Reshaping a minibinder against a NADAR family protein

The target is a NADAR family protein from Ignavibacteriota, or possibly one domain of it: MSAYPITYQGKEYRTAEALFQSMRFHKYPDIQELIREQLSPMGAKMKARKNREKLNRGEKWDEAQEDIPWMKECLELKFDQHPMLKKKLIDTGDAEIIEDCTTHDKESARFWGAVKKEGQWVGENKLGKLLMEIRDKLNKP

The starting binder: QELSDDQLIELYNRIYPILLRRARKTGDGADELVTDDDGNRVLVLRNPVPAASLAAYISEFDVSPEDLAEIRRLIAAA

Predicted complex (target, then binder):
């Protein structure tokens, strides 16, 4: 989300977006490096988009099955490596967490997030759900 | 002169930290803890540098309407 660097397998990723997009290209180390080199999350996403034919999965269900575990690992690494962010997550208590995608409401945005329509949040909010899951794990004795 | 895909990516890479610093100083796009109508607490995660603010900043470089439209397509496709 923001620019909190993450170290993974001995390499530093400037953003969680860069790490997530790189994980999707695990069969293509040269493409992973191109994504890692991008200085912004939008740049990392655009570089990954430019190379999406290498993934060649064709179906959104298959993408969702692989992307959720990758995103979960990315988020867990982020909180393990940034204790102040971990504390902020724990301090949210039992609040519902929603990734607001109103400014870019499109189909892929409603998978990870939600939009507020007529007083209701519409979308799968998978990012918010992963964050609440991680928060619950951190709060378990 | 047309911007290549790699030049557009480089432009976004250069302006992103500028816009992030601006948003942090102004509080724009900050996460918000709200109470809904039923009294439940909801943490709303926001993007401090949405695609629209990137596109608006890029337009200050006197890019053509065609290039701006292409930038917007690339942002939307990402």
């Amino acid at each position: 989300m923001s620019a909190y660097p993450i170290t993974y397998q001995g390499k530093e990723y400037r953003t969680a977006e860069a790490l997530f997009q790189s994980m999707r290209f695990h069969k293509y180390p040269d493409i992973q490096e191109l994504i890692r080199e991008q200085l912004s999350p939008m740049g990392a996403k655009m570089k990954a988009r430019k190379n999406r034919e290498k993934l060649n999965r064709g179906e959104k269900w298959d993408e969702a099955q692989e992307d959720i575990p990758w995103m979960k690992e990315c988020l867990e690494l982020k909180f393990d490596q940034h204790p102040m962010l971990k504390k902020k997550l724990i301090d949210t208590g039992d609040a519902e967490i929603i990734e607001d995608c109103t400014t870019h409401d499109k189909e892929s945005a409603r998978f990870w997030g939600a939009v507020k329509k007529e007083g209701q949040w519409v979308g799968e909010n998978k990012l918010g759900k992963l964050l609440m899951e991680i928060r619950d794990k951190l709060n378990k004795p | 002169q047309e911007l290549s895909d790699d030049q557009l990516i480089e432009l976004y890479n250069r302006i992103y930290p500028i816009l992030l610093r601006r948003a942090r100083k102004t509080g724009d796009g900050a996460d918000e803890l709200v109470t809904d109508d039923d009294g439940n607490r909801v943490l709303v995660l926001r993007n401090p540098v949405p695609a629209a603010s990137l596109a608006a900043y890029i337009s200050e470089f006197d890019v053509s309407p065609e290039d701006l439209a292409e930038i917007r397509r690339l942002i939307a496709a990402a």

All structures and binding effects here are computed, not measured, and may be mistaken.

1. The first step puts glutamate in place of Ala56, in the binder's second helix, and proline in place of its loop residue Val63. Neither old residue steadily touches the target. Predicted affinity increases, and this design becomes the template for further substitutions. Glu56 grazes the target's Thr103 and His104, while Pro63 makes no lasting contact. The binder also shifts, bringing its Tyr16, Val49 and Tyr57 against the target's Thr15, Pro41 and Met42, respectively. The repositioning may explain the gain, but neither substitution can be credited alone.

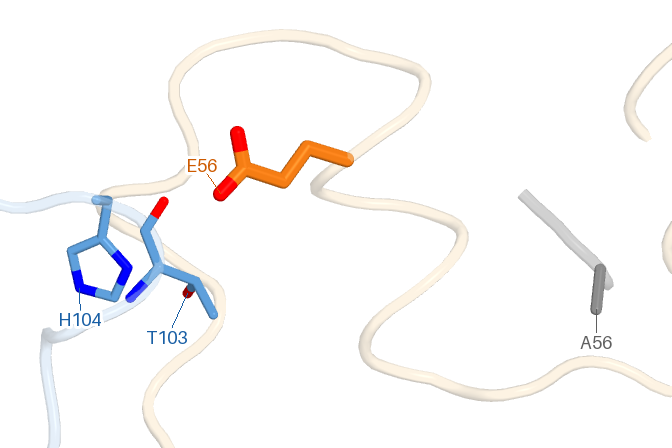
Glutamate in place of Ala56 near Thr103 and His104, with the old side chain gray, the new one orange and target residues blue. Here and below, any dashes link polar atoms that lie close in one sampled model; the description keeps to bonds found in a majority of the models.

2. Glutamate goes in place of Asn13, histidine in place of Arg41 and alanine in place of Pro50. Asn13, in the first helix, hydrogen-bonds to the target's Gln38, Leu39 and Ser40; Arg41, in the second strand, meets its Ala95 and Glu96; Pro50, in a loop, rests on its His104. Predicted affinity decreases, so the template stays. Glu13 loses the bond to Gln38, perhaps because a carboxylate cannot donate hydrogen bonds as an amide can. His41 also leaves Ala95, while Ala50 gains a backbone bond to His104, so the cause is uncertain.

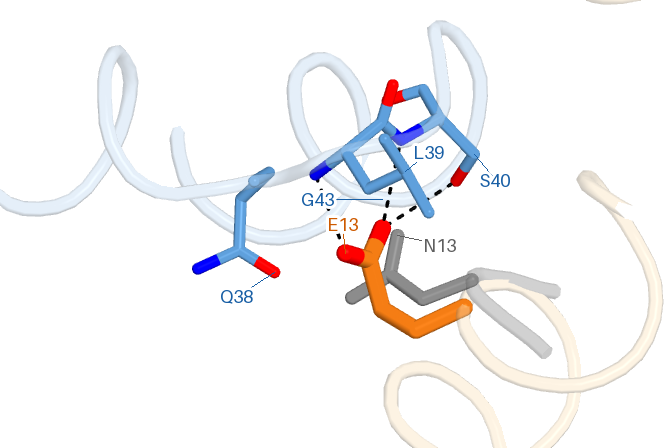
Glutamate in place of Asn13, with the target's Gln38, Leu39 and Ser40.

3. Next comes glutamate in place of Asp5, a first-helix residue lying against the target's Lys50. Predicted affinity is about the same, and the template is unchanged. The longer side chain keeps the same charge and the same contact.

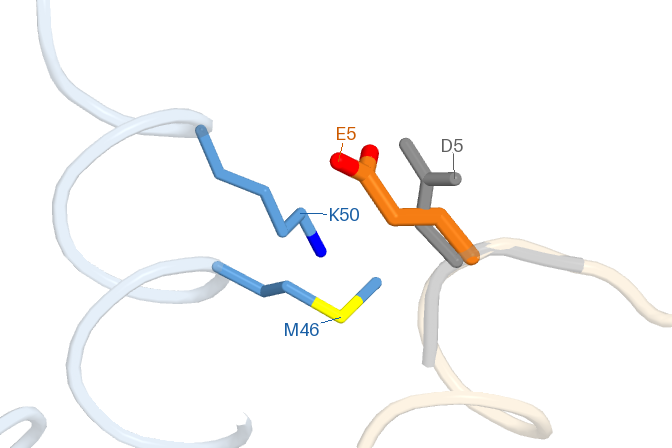
Glutamate in place of Asp5, with the target's Met46 and Lys50.

4. Glycine is tried in place of Ala23, a loop residue with no stable target contact. Predicted affinity holds level, and Ala23 stays. Gly23 makes no contact either, and the binder's Val49 slips off the target's Pro41 at no evident cost.

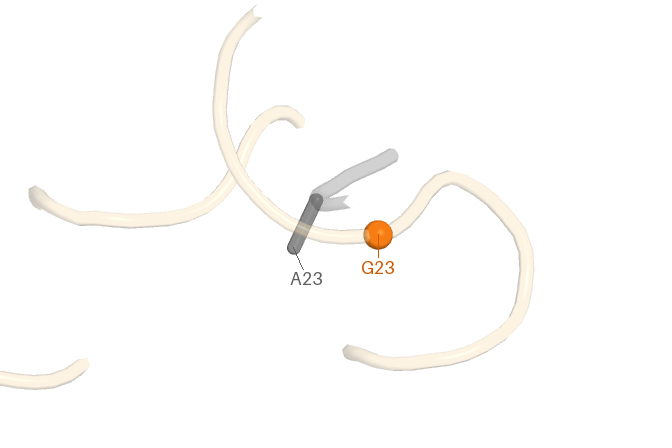
Glycine in place of Ala23, with no target residue nearby.

5. This step puts lysine in place of both Asp37 and Tyr57, and alanine in place of Leu45. Asp37, in a loop, skims the target's Gly119, and Tyr57 rests on its Met42. Leu45, in the second strand, lies against the target's Ile97 and Ile98 and pairs with the backbone of Ile98 and Asp100. Predicted affinity decreases sharply, and all three are dropped. No reliable binding arrangement emerges, plausibly because two large hydrophobic contacts are removed together.

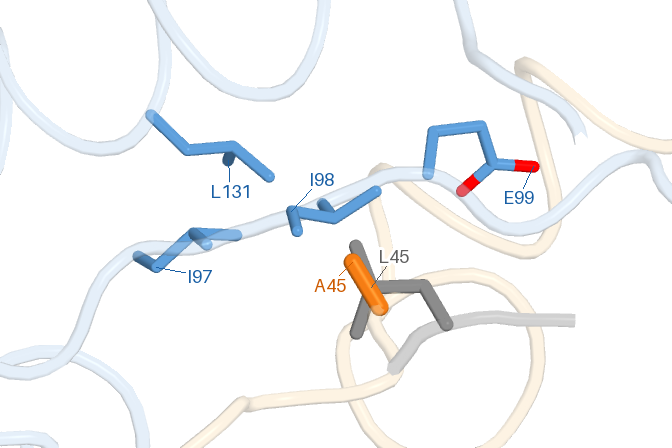
Alanine in place of Leu45, with the target's Ile97, Ile98 and Glu99.

6. Histidine in place of Arg41 returns, now with tyrosine in place of Leu43. Arg41 meets the target's Ala95 and Glu96, while Leu43 nestles against its Thr92 and Ile97 and pairs with the backbone of Glu96 and Ile98. There is little change in predicted affinity, and neither is kept. The binder shifts, and both new residues only brush the target's strand. The contacts do not explain why this loosening is tolerated.

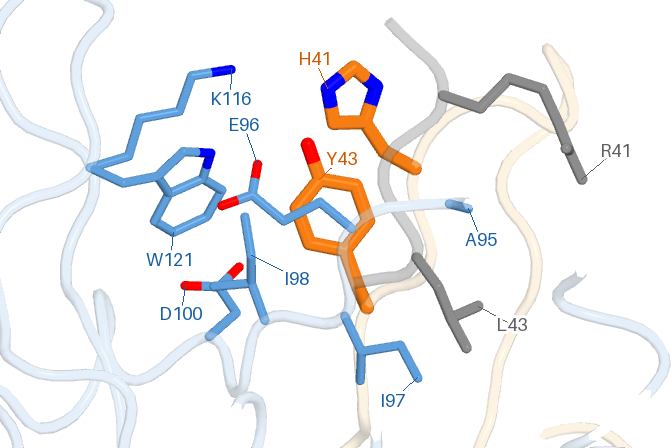
Tyrosine in place of Leu43 and histidine in place of Arg41, along the target's Ala95 to Ile98.

7. Methionine alone goes in place of Leu43, the strand residue facing the target's Thr92 and Ile97. Predicted affinity is steady, so leucine remains. Met43 reproduces both the packing and the backbone bonds, as suits a hydrophobic side chain of similar size.

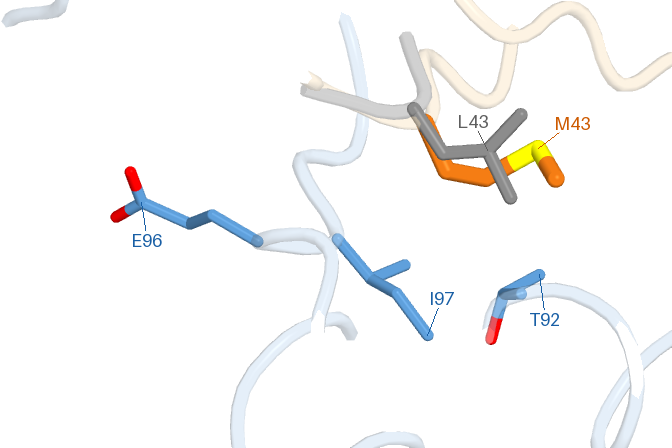
Methionine in place of Leu43, with the target's Thr92, Glu96 and Ile97.

8. Now asparagine goes in place of Leu43, on that same patch, and glutamine in place of Glu56, which grazes the target's Thr103 and His104. Predicted affinity decreases, and both are discarded. The binder moves: Asn43 trades the target's Thr92 and Ile97 for Leu131 and loses the backbone bond to Glu96, and the binder's Val42 and Val44 lose their packing. A small polar group probably suits this greasy surface poorly, though Gln56, which skims only Thr103, may contribute.

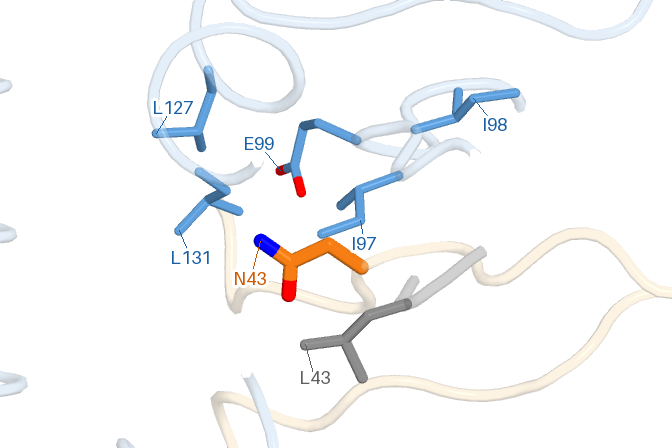
Asparagine in place of Leu43, with the target's Ile97, Ile98 and Leu131.

9. Leucine goes in place of both Tyr16 and Tyr57. The first, in the first helix, covers the target's Thr15, Ser40 and Pro41; the second sits on its Met42. Predicted affinity decreases steeply, and the tyrosines stay. The variant finds no convincing position on the target. Flat aromatic rings fit well against proline and methionine, and leucine may be too small a substitute at one or both sites.

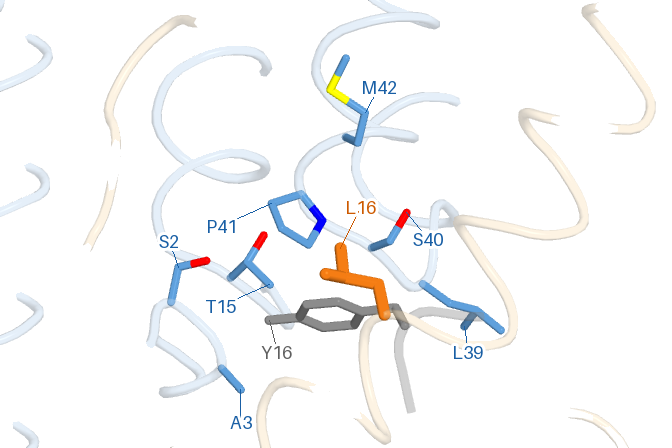
Leucine in place of Tyr16, overlaid on the template's complex near the target's Thr15, Ser40 and Pro41.

10. This step tries isoleucine in place of Gly27, a loop residue with no steady hold on the target. Predicted affinity hardly moves, and glycine is retained. Yet Ile27 reaches the target's Phe79, Lys88, Leu89 and Leu131, and bonds to Lys78 through its backbone. The cost of rearranging the loop may offset these contacts.

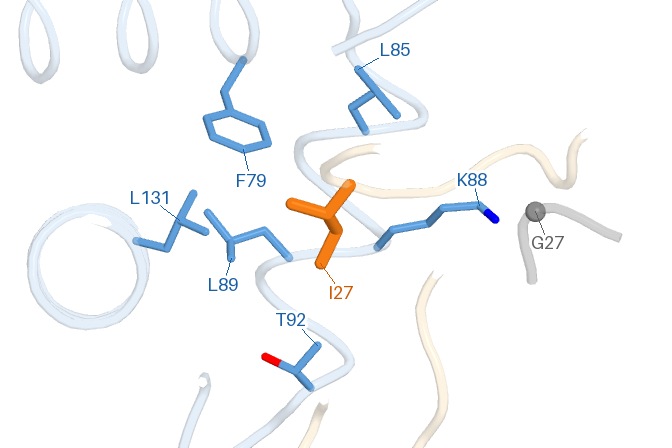
Isoleucine in place of Gly27, with the target's Phe79, Lys88, Leu89 and Leu131.

11. Glutamate in place of Asp5 is combined with glutamine in place of Pro50 and tyrosine in place of Phe61. Asp5 touches the target's Lys50 and Pro50 its His104, while Phe61, in a loop, has no regular partner. Predicted affinity increases, and all three enter the template. Gln50 hydrogen-bonds to the target's Lys45, packs against Cys101 and His104, and bonds to His104 through its backbone; neighboring Val49 gains a backbone bond to Lys45. Glu5 keeps the old contact, and Tyr61 brushes the target's Pro41. Gln50's polar contacts are a plausible cause, though it is never tested alone.

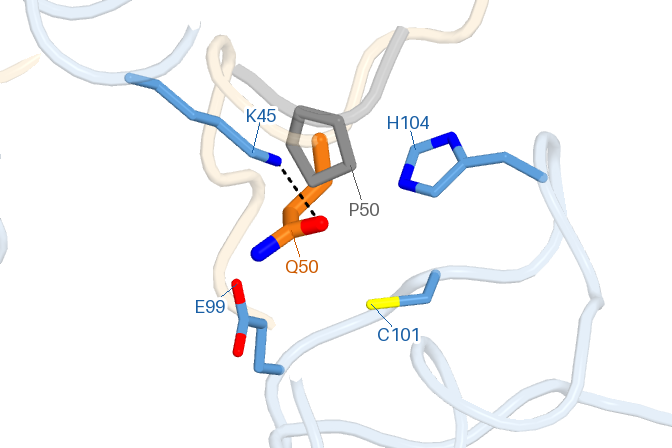
Glutamine in place of Pro50, with the target's Lys45, Cys101 and His104.

12. Two loop positions change: tryptophan in place of Gly27, which lacks a steady contact, and serine in place of Ala52, which skims the target's Thr103 and His104. Predicted affinity stays much the same, so neither carries forward. Ser52 grazes His104, and Trp27 lies against the target's Lys88, Leu89, Ile97 and Leu131. Again, covering this patch brings no evident reward.

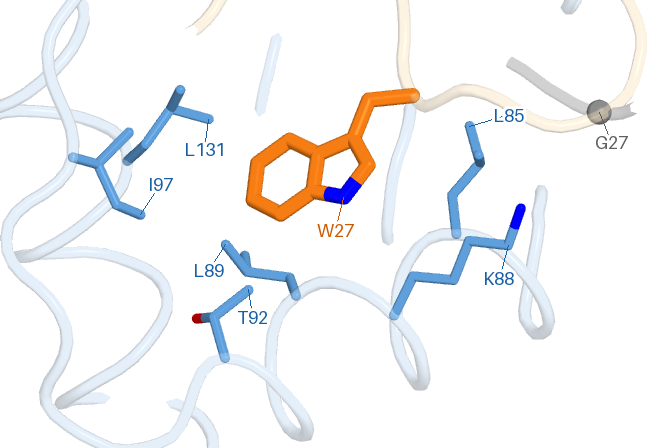
Tryptophan in place of Gly27, with the target's Lys88, Leu89, Ile97 and Leu131.

13. Isoleucine goes in place of Leu54, a second-helix residue with no consistent target contact in the template. With predicted affinity essentially unchanged, leucine stays. Ile54 also remains clear of the target, which probably makes this conservative swap easy to absorb.

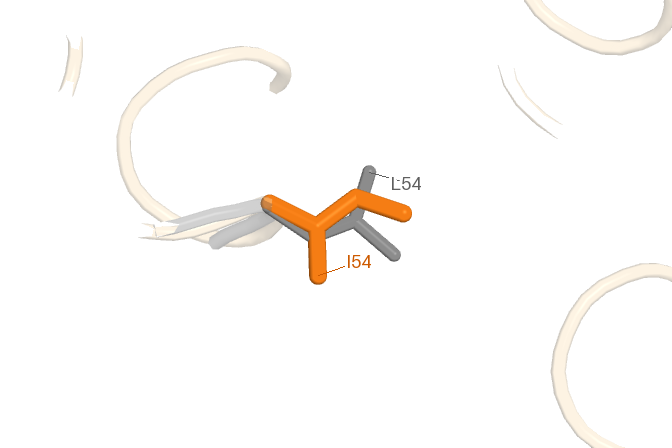
Isoleucine in place of Leu54, with no target residue nearby.

14. This step puts alanine in place of Val44, asparagine in place of Leu45 and leucine in place of Glu56. Val44 leans on the target's Asp100 and Trp121, Leu45 packs against its Ile97 and pairs with its strand, and Glu56 now hydrogen-bonds to its Thr103. Predicted affinity decreases greatly, and the set is dropped. The binder shifts, Ala44 and Leu56 lose touch, and Asn45 exchanges the backbone pairing for a hydrogen bond to the target's Glu99. Stripping away hydrophobic side chains likely unseats the strand.

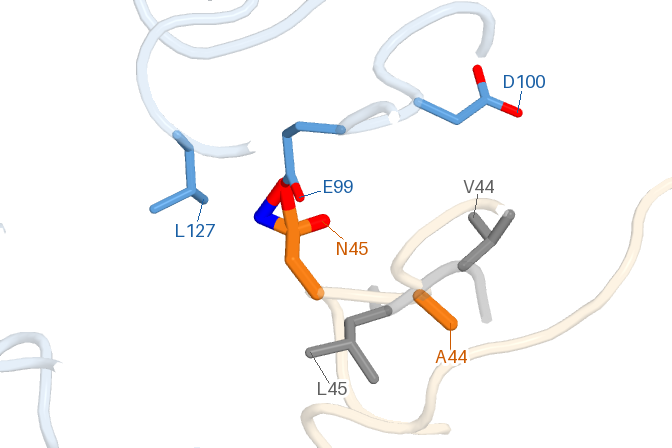
Asparagine in place of Leu45 and alanine in place of Val44, near the target's Glu99 and Asp100.

15. Leucine is tried in place of Tyr12, with methionine in place of Ala52. Tyr12, in the first helix, lies across the target's Met42 and Met46, while Ala52 skims its Thr103 and His104. A large decrease in predicted affinity follows, and the template stands. The binder moves, Leu12 only grazes the methionines, and Met52 finds no stable partner. Losing the ring's broad contact is a reasonable explanation, though Met52 could share the responsibility.

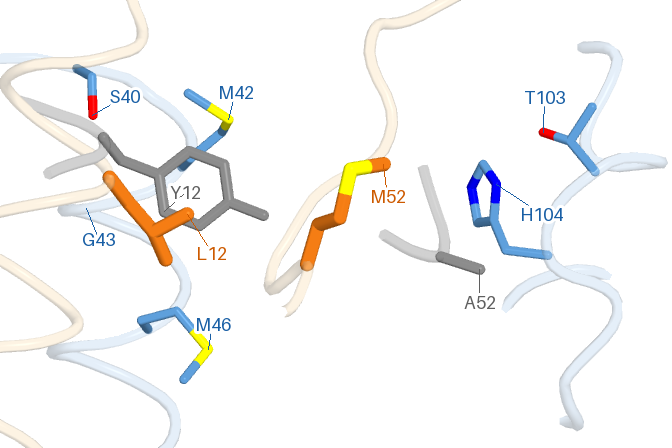
Leucine in place of Tyr12 and methionine in place of Ala52, near the target's Met42, Met46, Thr103 and His104.

16. Glycine in place of Ala23 is tried on the current template, where this loop residue still has no steady target contact. Predicted affinity increases, and Gly23 joins the template. It gains no contact, and the binder's Val49 leaves the target's Met42, so the interface does not explain the result. Since the same substitution was neutral in step 4, its effect may depend on the surrounding sequence.

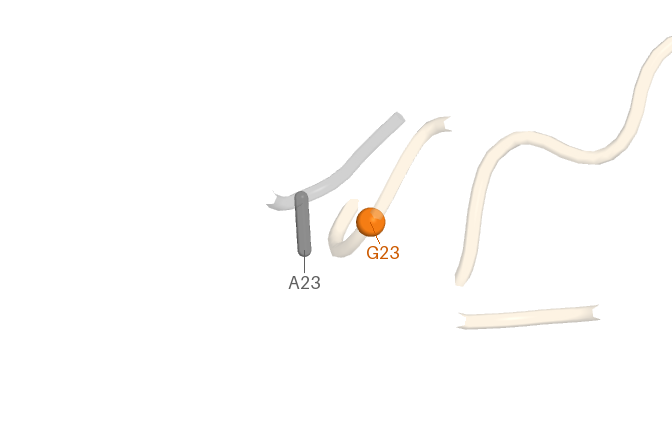
Glycine in place of Ala23, with no target residue close enough to show.

17. Methionine goes in place of Leu33, a first-strand residue that brushes the target's Ala95. Predicted affinity shows no real change, and Leu33 is kept. Met33 settles more firmly on Ala95, but the binder's Leu43 loses the target's Thr92, perhaps an even trade.

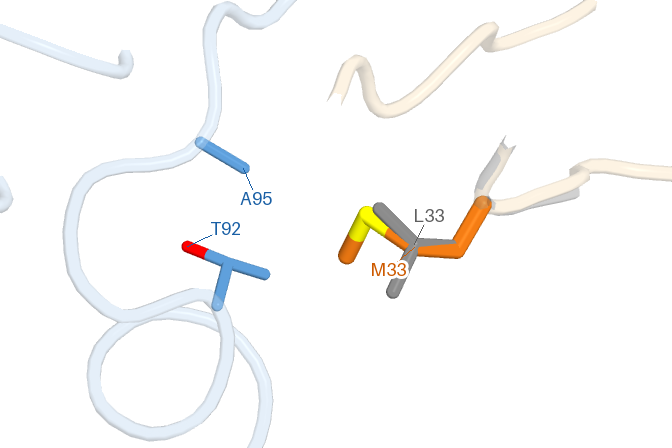
Methionine in place of Leu33, with the target's Thr92 and Ala95.

18. Two acids change length: glutamate in place of Asp6 and aspartate in place of Glu56. Asp6, in the first helix, forms a salt bridge with the target's Lys50, and Glu56 hydrogen-bonds to its Thr103 and His104. Predicted affinity remains level, and neither is adopted. The longer Glu6 bridges to the target's Lys47 as well, while the shorter Asp56 loses its partners. These effects may cancel, or both may be minor.

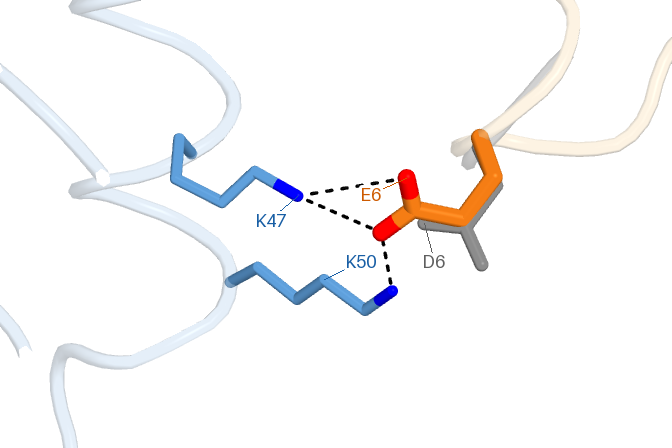
Glutamate in place of Asp6, with the target's Lys47 and Lys50.

19. This step puts leucine in place of Ile9, glutamine in place of Asn13 and phenylalanine in place of Leu43. Ile9, in the first helix, packs against the target's Met46 and Lys47; Asn13 bonds to its Gln38, Leu39 and Ser40; Leu43 sits on its Thr92 and Ile97. Predicted affinity decreases substantially, and none is kept. Gln13 and Phe43 preserve the old contacts, Leu9 trades the target's Lys47 for Gly43, and the binder's Glu5 leaves Lys50. Such modest differences do not account for so large a loss.

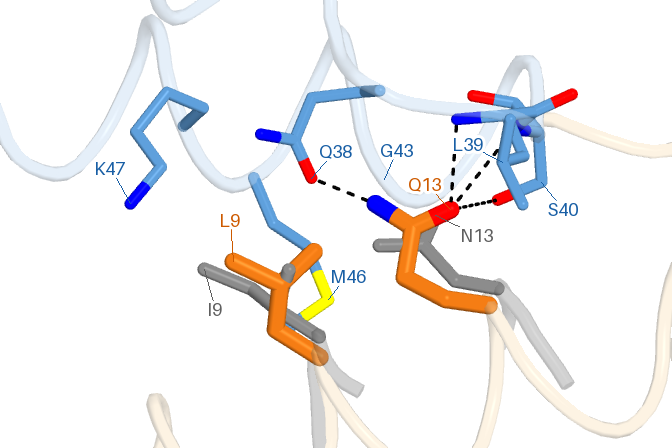
Glutamine in place of Asn13 and leucine in place of Ile9, near the target's Gln38 to Ser40, Met46 and Lys47.

The best design is the template from step 16, carrying Glu5, Gly23, Gln50, Tyr61, Glu56 and Pro63. Its predicted affinity is far above the starting binder's, and its interface is modelled with confidence.

The final sequence: QELSEDQLIELYNRIYPILLRRGRKTGDGADELVTDDDGNRVLVLRNPVQAASLAEYISEYDPSPEDLAEIRRLIAAA

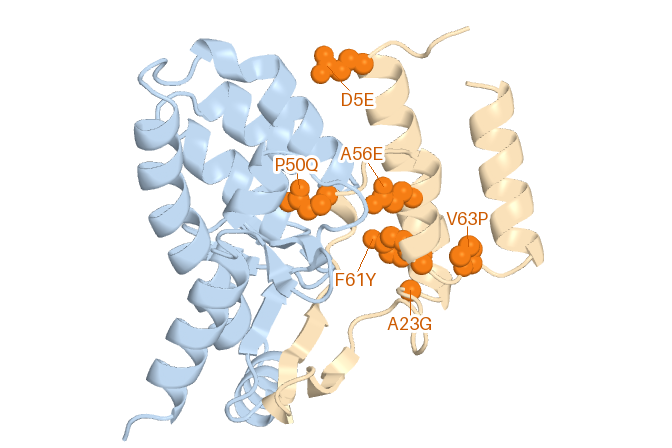
The final complex, with the target pale blue, the binder pale orange and side chains that differ from the start as orange spheres.

The predictions favor a binder that holds two main surfaces. One runs from the target's Gln38 to Lys50. Here they favor aromatic rings at binder positions 12, 16 and 57 against the target's Pro41, Met42 and Met46, with Ile9 packed alongside, Asn13 bonding to the target's Gln38 to Ser40, and acids at positions 5 and 6 facing its Lys50.

The other is the target's strand around Glu96 to Asp100, which pairs with binder residues 41 to 45. Hydrophobic side chains are favored there: leucine or methionine at 43, valine at 44 and leucine at 45. Nearby, the best design's Gln50 and Glu56 supply hydrogen bonds around the target's Lys45, Thr103 and His104.

The predictions argue against replacing the interface tyrosines or putting small or polar residues at positions 43 to 45, although those losses all come from combined substitutions. Bulk at position 27 adds contacts without raising predicted affinity.